Interviewer: The target is a methyltransferase domain-containing protein from the TACK group.

Target sequence: MEEFYLFLAPYVPSSIPVIEQMLKLAKLKPGEVLFDLGAGDGRAITMAAKVFGARAVGVELREDLAKKALSAIHENNLSNRITIVNDDIFNVNLKSADVVFLYLTTSANEKIRPKLERELKKGTRIVTHDYEIVQWKPIKVENFCENPKIGYPTHTLYLYIIN

Starting minibinder: MPTPAELLEKFREYREKIRAAKEAGNEDDYEKYVKLERAFLGFLADIILDNPDDPEYRELVAAILEETKKHPVNPDKDEQYAAAFEAILKQ

Here is the predicted structure of the unmutated complex.
């Protein structure tokens, strides 16, 4: 009941199967640092640490979502591997990122693109859900289906690398 | 858990919000409601697969398919979930 109501709220997270596929597409390795820009309830950063052995930084503007993410991190005993930043993604330095996870809008991606170009180190991978970074050419585009038996829902995943 | 009638009303709400965003040229709202609709329909498909013989859920699927045919919004995306729901009805 509560999860269903949260599901219908204006916040729309990436589903767990999609997140796993995005992190696989980005080839996230143990010990690498994932930045989730718009971390929501923290599900992507939690999977990055728990399943992929990574460290993670989740940036979330909404205080209510940032608190949920922080609670999830404490409940999973991941406080030593994950940092939550309750702030605007424009205020957070991205230099340490090995992978950047994005599920924003096309317009938001364009607004943040100069910051990504300025701050990310060479070789950093960026993986986006549904919405491309229009000025960039992806090194891979993947169509992902959550339930192959019925062929739905389907998603488009874009992989980029900083030159 | 929402009733089938509440689920159908929610589906219609998302369709209208997507249509309104397209007409207004509001790309941010369009993208927001498109991903809300996909998440909602994925969740609905799971509920229906768990209740395959429930006549209310079968009626809901039929109503969703009829709404999609009468009032298309995104032909390619509409076809994706319509095909999935037709497959569910055949089980």
């Amino acid at each position: 009941m509560e999860e269903f109501y949260l599901f219908l709220a204006p916040y729309v997270p990436s589903s767990i199967p999609v997140i796993e596929q995005m992190l696989k597409l980005a080839k996230l390795k143990p010990g690498e640092v994932l930045f989730d820009l718009g971390a929501g309830d923290g599900r992507a950063i939690t999977m990055a640490a728990k399943v992929f052995g990574a460290r993670a930084v989740g940036v979330e503007l909404r205080e209510d979502l940032a608190k949920k993410a922080l609670s999830a991190i404490h409940e999973n005993n991941l406080s030593n591997r994950i940092t939550i930043v309750n702030d605007d993604i424009f205020n957070v330095n991205l230099k340490s990122a090995d992978v950047v996870f994005l599920y924003l809008t096309t317009s938001a991606n364009e607004k943040i693109r100069p910051k990504l170009e300025r701050e990310l180190k060479k070789g950093t991978r960026i993986v986006t859900h549904d919405y491309e970074i229009v000025q960039w050419k992806p090194i891979k585009v993947e169509n992902f289906c959550e339930n192959p038996k019925i062929g739905y829902p389907t998603h488009t995943l874009y992989l980029y690398i900083i030159n | 858990m929402p009733t089938p009638a509440e689920l159908l009303e929610k589906f219609r709400e998302y369709r209208e919000k997507i249509r309104a965003a397209k007409e207004a040229g509001n790309e941010d709202d369009y993208e927001k409601y498109v991903k809300l609709e996909r998440a909602f329909l994925g969740f609905l498909a799971d509920i229906i697969l768990d209740n395959p013989d429930d006549p209310e859920y079968r009626e809901l699927v039929a109503a969703i398919l009829e709404e999609t045919k009468k009032h298309p919004v995104n032909p390619d995306k509409d076809e994706q979930y319509a095909a999935a729901f037709e497959a569910i009805l055949k089980q």

Designer: All structures and binding effects here are inferred by computation, not observed.

Interviewer: The first step is E31R/A39L/L41M. The binder's E31 hydrogen-bonds to the target's T106 and Y131, A39 grazes V12, and L41 packs against Y152. What happens?

Designer: It is predicted to be very harmful, leaving no reliable binding pose. Charge reversal or crowding could be responsible, but the three replacements cannot be separated.

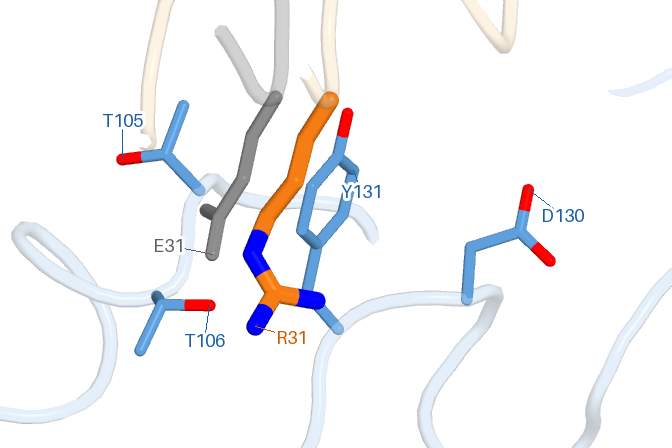
Binder replacement E31R near target T106 and Y131, with the old side chain gray, the new one orange and target residues blue. Dashes in these pictures mark polar contacts in a single prediction; only those that persist from model to model count as bonds in the text.

Interviewer: What about L41R alone, replacing that leucine against the target's Y152?

Designer: It comes out far behind in the prediction, with no dependable pose. A charged side chain probably suits this nonpolar contact poorly.

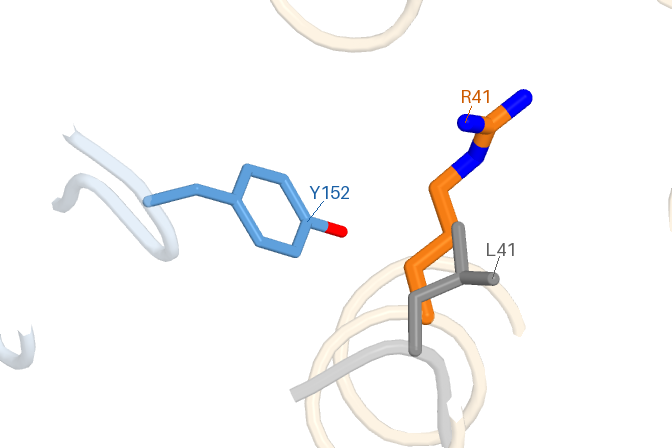
L41R beside target Y152.

Interviewer: And Y14R/E31D/F43M? Besides E31's hydrogen bonds, Y14 brushes the target's L8 and F43 rests on its F4.

Designer: This is expected to hurt badly, and the placement becomes uncertain. Aspartate may be too short for glutamate's bonds, though the other replacements could contribute.

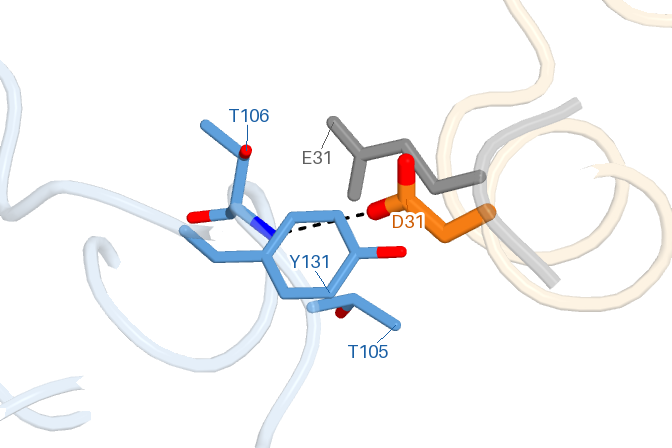
E31D near target T105, T106 and Y131.

Interviewer: How does A84N fare, where alanine sits against the target's I150 and Y152?

Designer: It is predicted to be severely damaging, without a credible pose. The spot probably has little room for a larger, polar group.

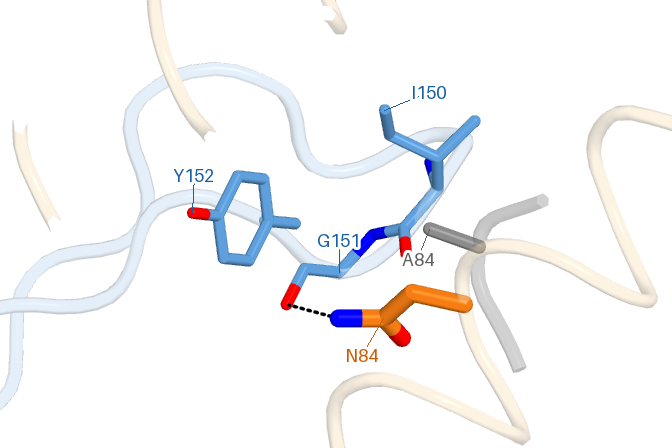
A84N beside target I150, G151 and Y152.

Interviewer: Take E31A/K35Y/I88L. Along with the change at E31, it replaces K35, against the target's V12 and Y103, and I88, against its I150.

Designer: The combination is predicted to be tolerated, ranking about level, so the baseline stays. A31 only packs on Y131, and L88 hardly reaches I150. Y35 keeps lysine's partners and adds hydrogen bonds to the target backbone at P13 and S15, perhaps offsetting those losses.

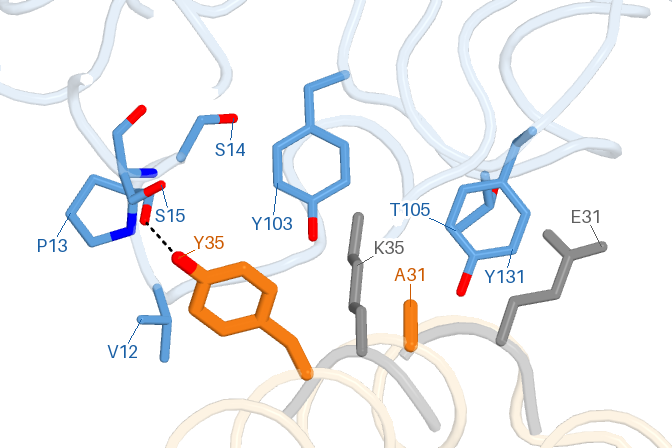
K35Y and E31A among target V12, P13, S15, Y103 and Y131.

Interviewer: Next is R38D/A39W/Y81M. R38 forms a salt bridge with the target's D130 and hydrogen-bonds to Y103, T154 and H155. A39 grazes V12, and Y81 lies against Y152.

Designer: The set is expected to hurt greatly, and no convincing pose emerges. Aspartate would plausibly repel D130, but the bulky tryptophan is also suspect.

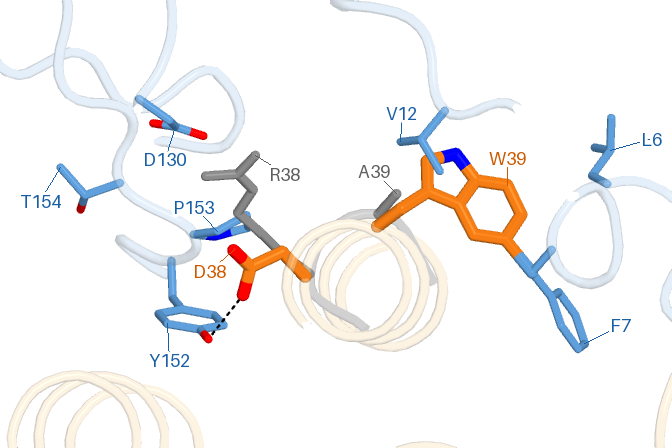
R38D and A39W near target V12, D130 and T154.

Interviewer: What of Y14R/K35S/Y81R? The old residues touch the target's L8 lightly, V12 and Y103, and Y152, respectively.

Designer: This is predicted to be harmless but no real gain, so it is not kept. R14 has no lasting contact, S35 touches V12 and hydrogen-bonds to Y103 and Y131, and R81 packs and bonds with Y152. Both tyrosine-facing positions seem able to accept polar partners.

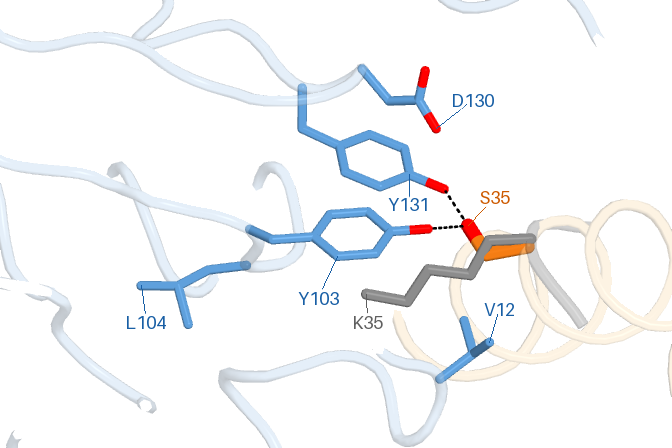
K35S near target V12, Y103 and Y131.

Interviewer: And F40Y/L41P/L49F? F40 skims the target's F7, while L41 and L49 pack against Y152 and I150.

Designer: It falls far behind in the prediction, with no trustworthy pose. Proline may disrupt the binder's second helix, although it is not tested alone.

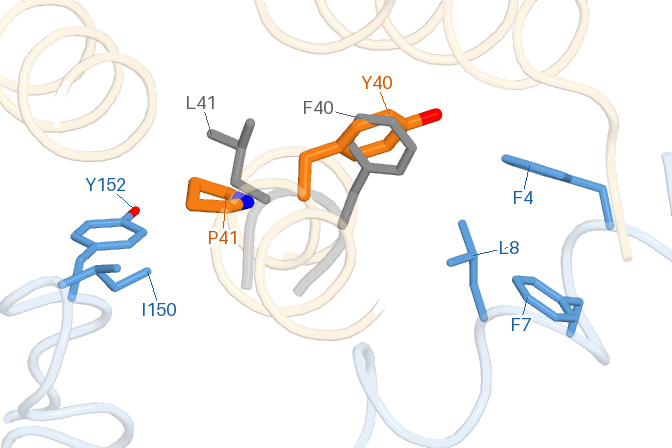
L41P and F40Y near target F7, I150 and Y152.

Interviewer: Suppose A84D replaces the alanine against the target's I150 and Y152.

Designer: That is predicted to be very harmful, with no reliable placement. As with asparagine, added size and polarity probably fit badly, and here a charge may be buried too.

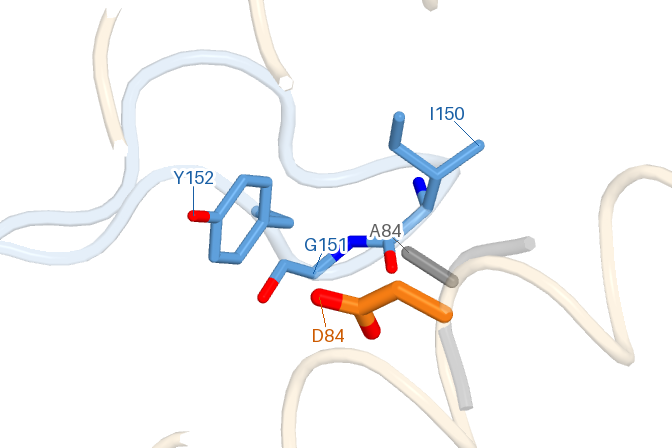
A84D, overlaid on the earlier design's pose, beside target I150 and Y152.

Interviewer: What does K35W do to the lysine's contact with the target's V12 and Y103?

Designer: It is expected to hurt severely, and the pose is unresolved. Tyrosine was accommodated alongside other replacements, so tryptophan's wider double ring may be the problem.

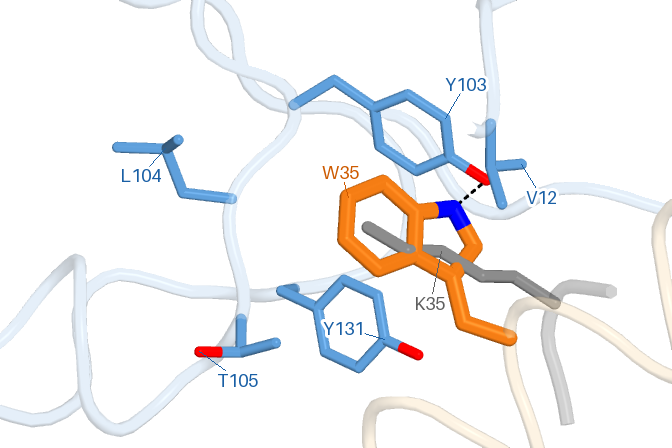
K35W among target V12, Y103 and Y131.

Interviewer: Consider K10F/E31L/R38N. K10 has no steady target contact, while E31 bonds to T106 and Y131, and R38 to D130 and nearby residues.

Designer: This is predicted to be highly damaging, without a dependable pose. Removing the side chains behind two polar networks at once is a plausible cause.

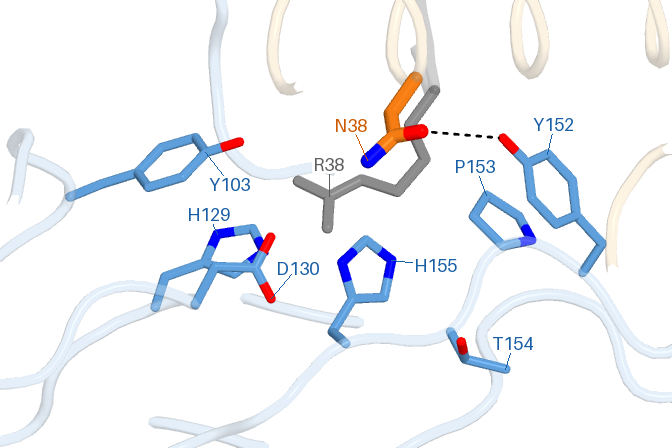
R38N near target Y103, D130, T154 and H155.

Interviewer: How about L7I/E27D/E31D? L7 makes no lasting target contact, E27 brushes T106, and E31 bonds there and to Y131.

Designer: It comes out behind in the prediction. I7 and D27 make no steady contact, and D31 merely packs on Y131. Shortening likely costs the hydrogen bonds, with too little compensation elsewhere.

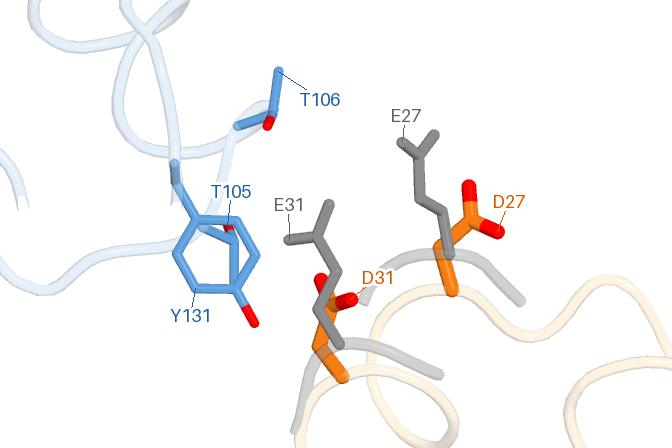
E31D and E27D near target T105, T106 and Y131.

Interviewer: And K32I, where lysine just reaches the target's P10?

Designer: It is predicted to be helpful and becomes the baseline. I32 only grazes T105, and the binder's D28 loses its bond to S107, so the contacts do not explain the gain.

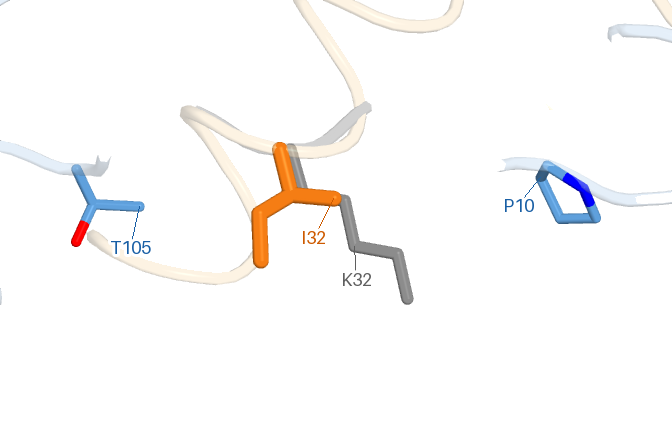
K32I between target P10 and T105.

Interviewer: On that baseline comes D28E/K35M/L36M/R38K. D28 now bonds to the target's T105, K35 and L36 touch V12, K35 also meets Y103, and R38 pairs with D130.

Designer: Together they are predicted to be advantageous, and all are carried forward. E28 packs on T105 and bonds to S107, M35 lies against Y103 and Y131, and M36 covers P10 and V12. K38 retains the salt bridge and the bonds to T154 and H155. Flexible, nonpolar methionines may suit this surface, but no replacement earns individual credit.

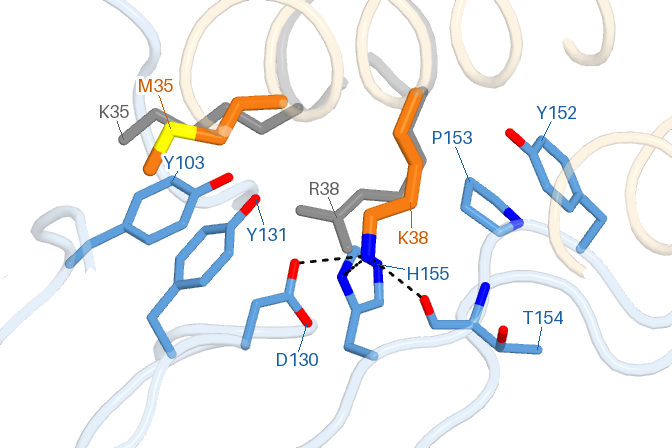
R38K and K35M near target Y103, D130, Y131 and H155.

Interviewer: Then M35I/K38R/A39G/L49A? M35 touches the target's Y103 and Y131, K38 pairs with D130, A39 skims F7 and V12, and L49 meets I150.

Designer: This lands far behind the baseline in the prediction. I35 and R38 keep their main partners, but G39 loses contact, A49 scarcely reaches I150, and the binder's A84 and I88 come away from the target. Weaker packing around I150 seems likely, and glycine may loosen the helix.

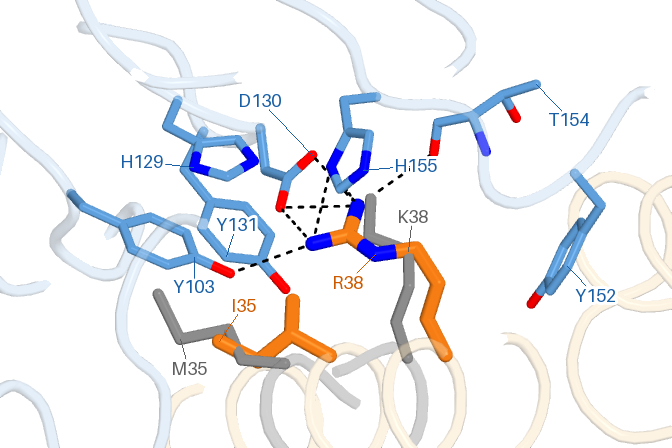
K38R and M35I near target Y103, D130, Y131 and H155.

Interviewer: What about F43T/Q80E/Y81I? F43 now rests on the target's F7, Q80 and Y81 touch Y152, and Q80 bonds to T154.

Designer: The trio is expected to help and forms the new baseline. T43 has no steady contact, I81 stays against Y152, and E80 bonds to both the backbone and side chain of T154. The binder's A87 also reaches I150. A closer fit along this stretch may explain the joint gain.

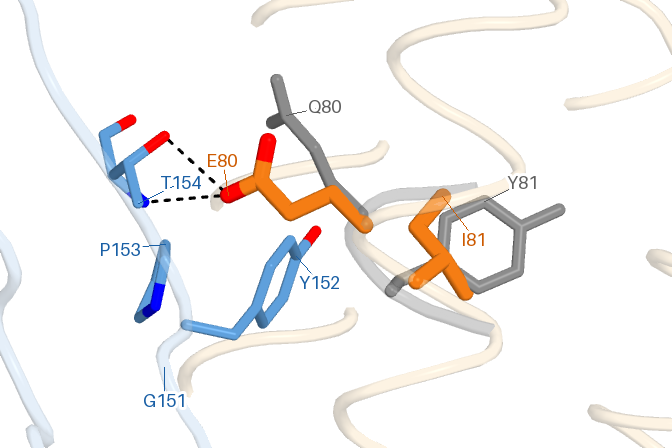
Q80E and Y81I near target Y152 and T154.

Interviewer: And E28L/I32Q/D46S/E80A? E28 bonds to the target's S107, I32 now packs on P10 and T105, D46 brushes N147, and E80 bonds to T154.

Designer: It is predicted to be strongly harmful, so the baseline stays. L28 keeps only packing on T105, Q32 and A80 barely meet the target, and S46 loses contact. Losing hydrogen bonds at two separate sites probably matters.

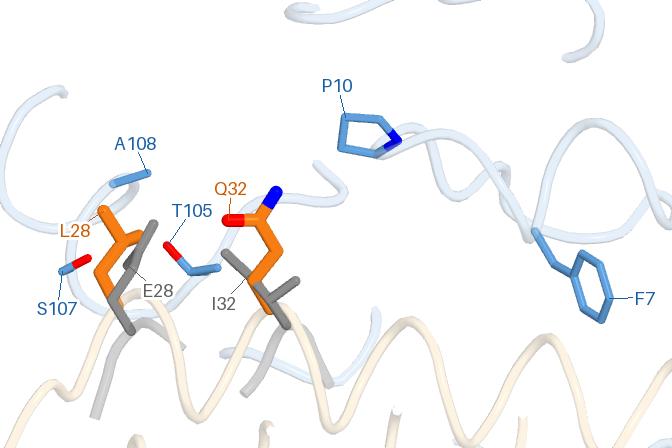
E28L and I32Q near target P10, T105 and S107.

Interviewer: Which design is best overall?

Designer: The one carrying D28E/K32I/K35M/L36M/R38K/F43T/Q80E/Y81I, which comes out far ahead of the start in the prediction, with a confidently modelled interface.

Final sequence: MPTPAELLEKFREYREKIRAAKEAGNEEDYEIYVMMEKAFLGTLADIILDNPDDPEYRELVAAILEETKKHPVNPDKDEEIAAAFEAILKQ

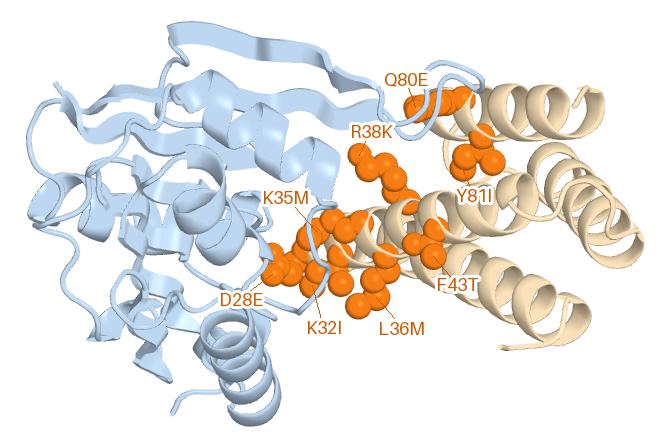
The final complex, with the target pale blue, the binder pale orange and side chains that differ from the start as orange spheres.

Interviewer: What does this target want from a binder?

Designer: The predictions favor nonpolar packing around the target's I150 and Y152, supplied by the binder's L41, L49, I81, A87, I88 and a small A84. They favor a positive side chain at binder position 38 facing D130, and glutamates at 28, 31 and 80 bonding to S107, T106 and T154, although E31 can be spared in one combination. Isoleucine suits position 32, and methionine fits at 35 against the target's V12, Y103 and Y131.

The clearest things to avoid are arginine at 41, asparagine or aspartate at 84, and tryptophan at 35. With less certainty, the predictions also discourage aspartate at 31, losing the positive charge at 38, and proline or glycine in the second helix.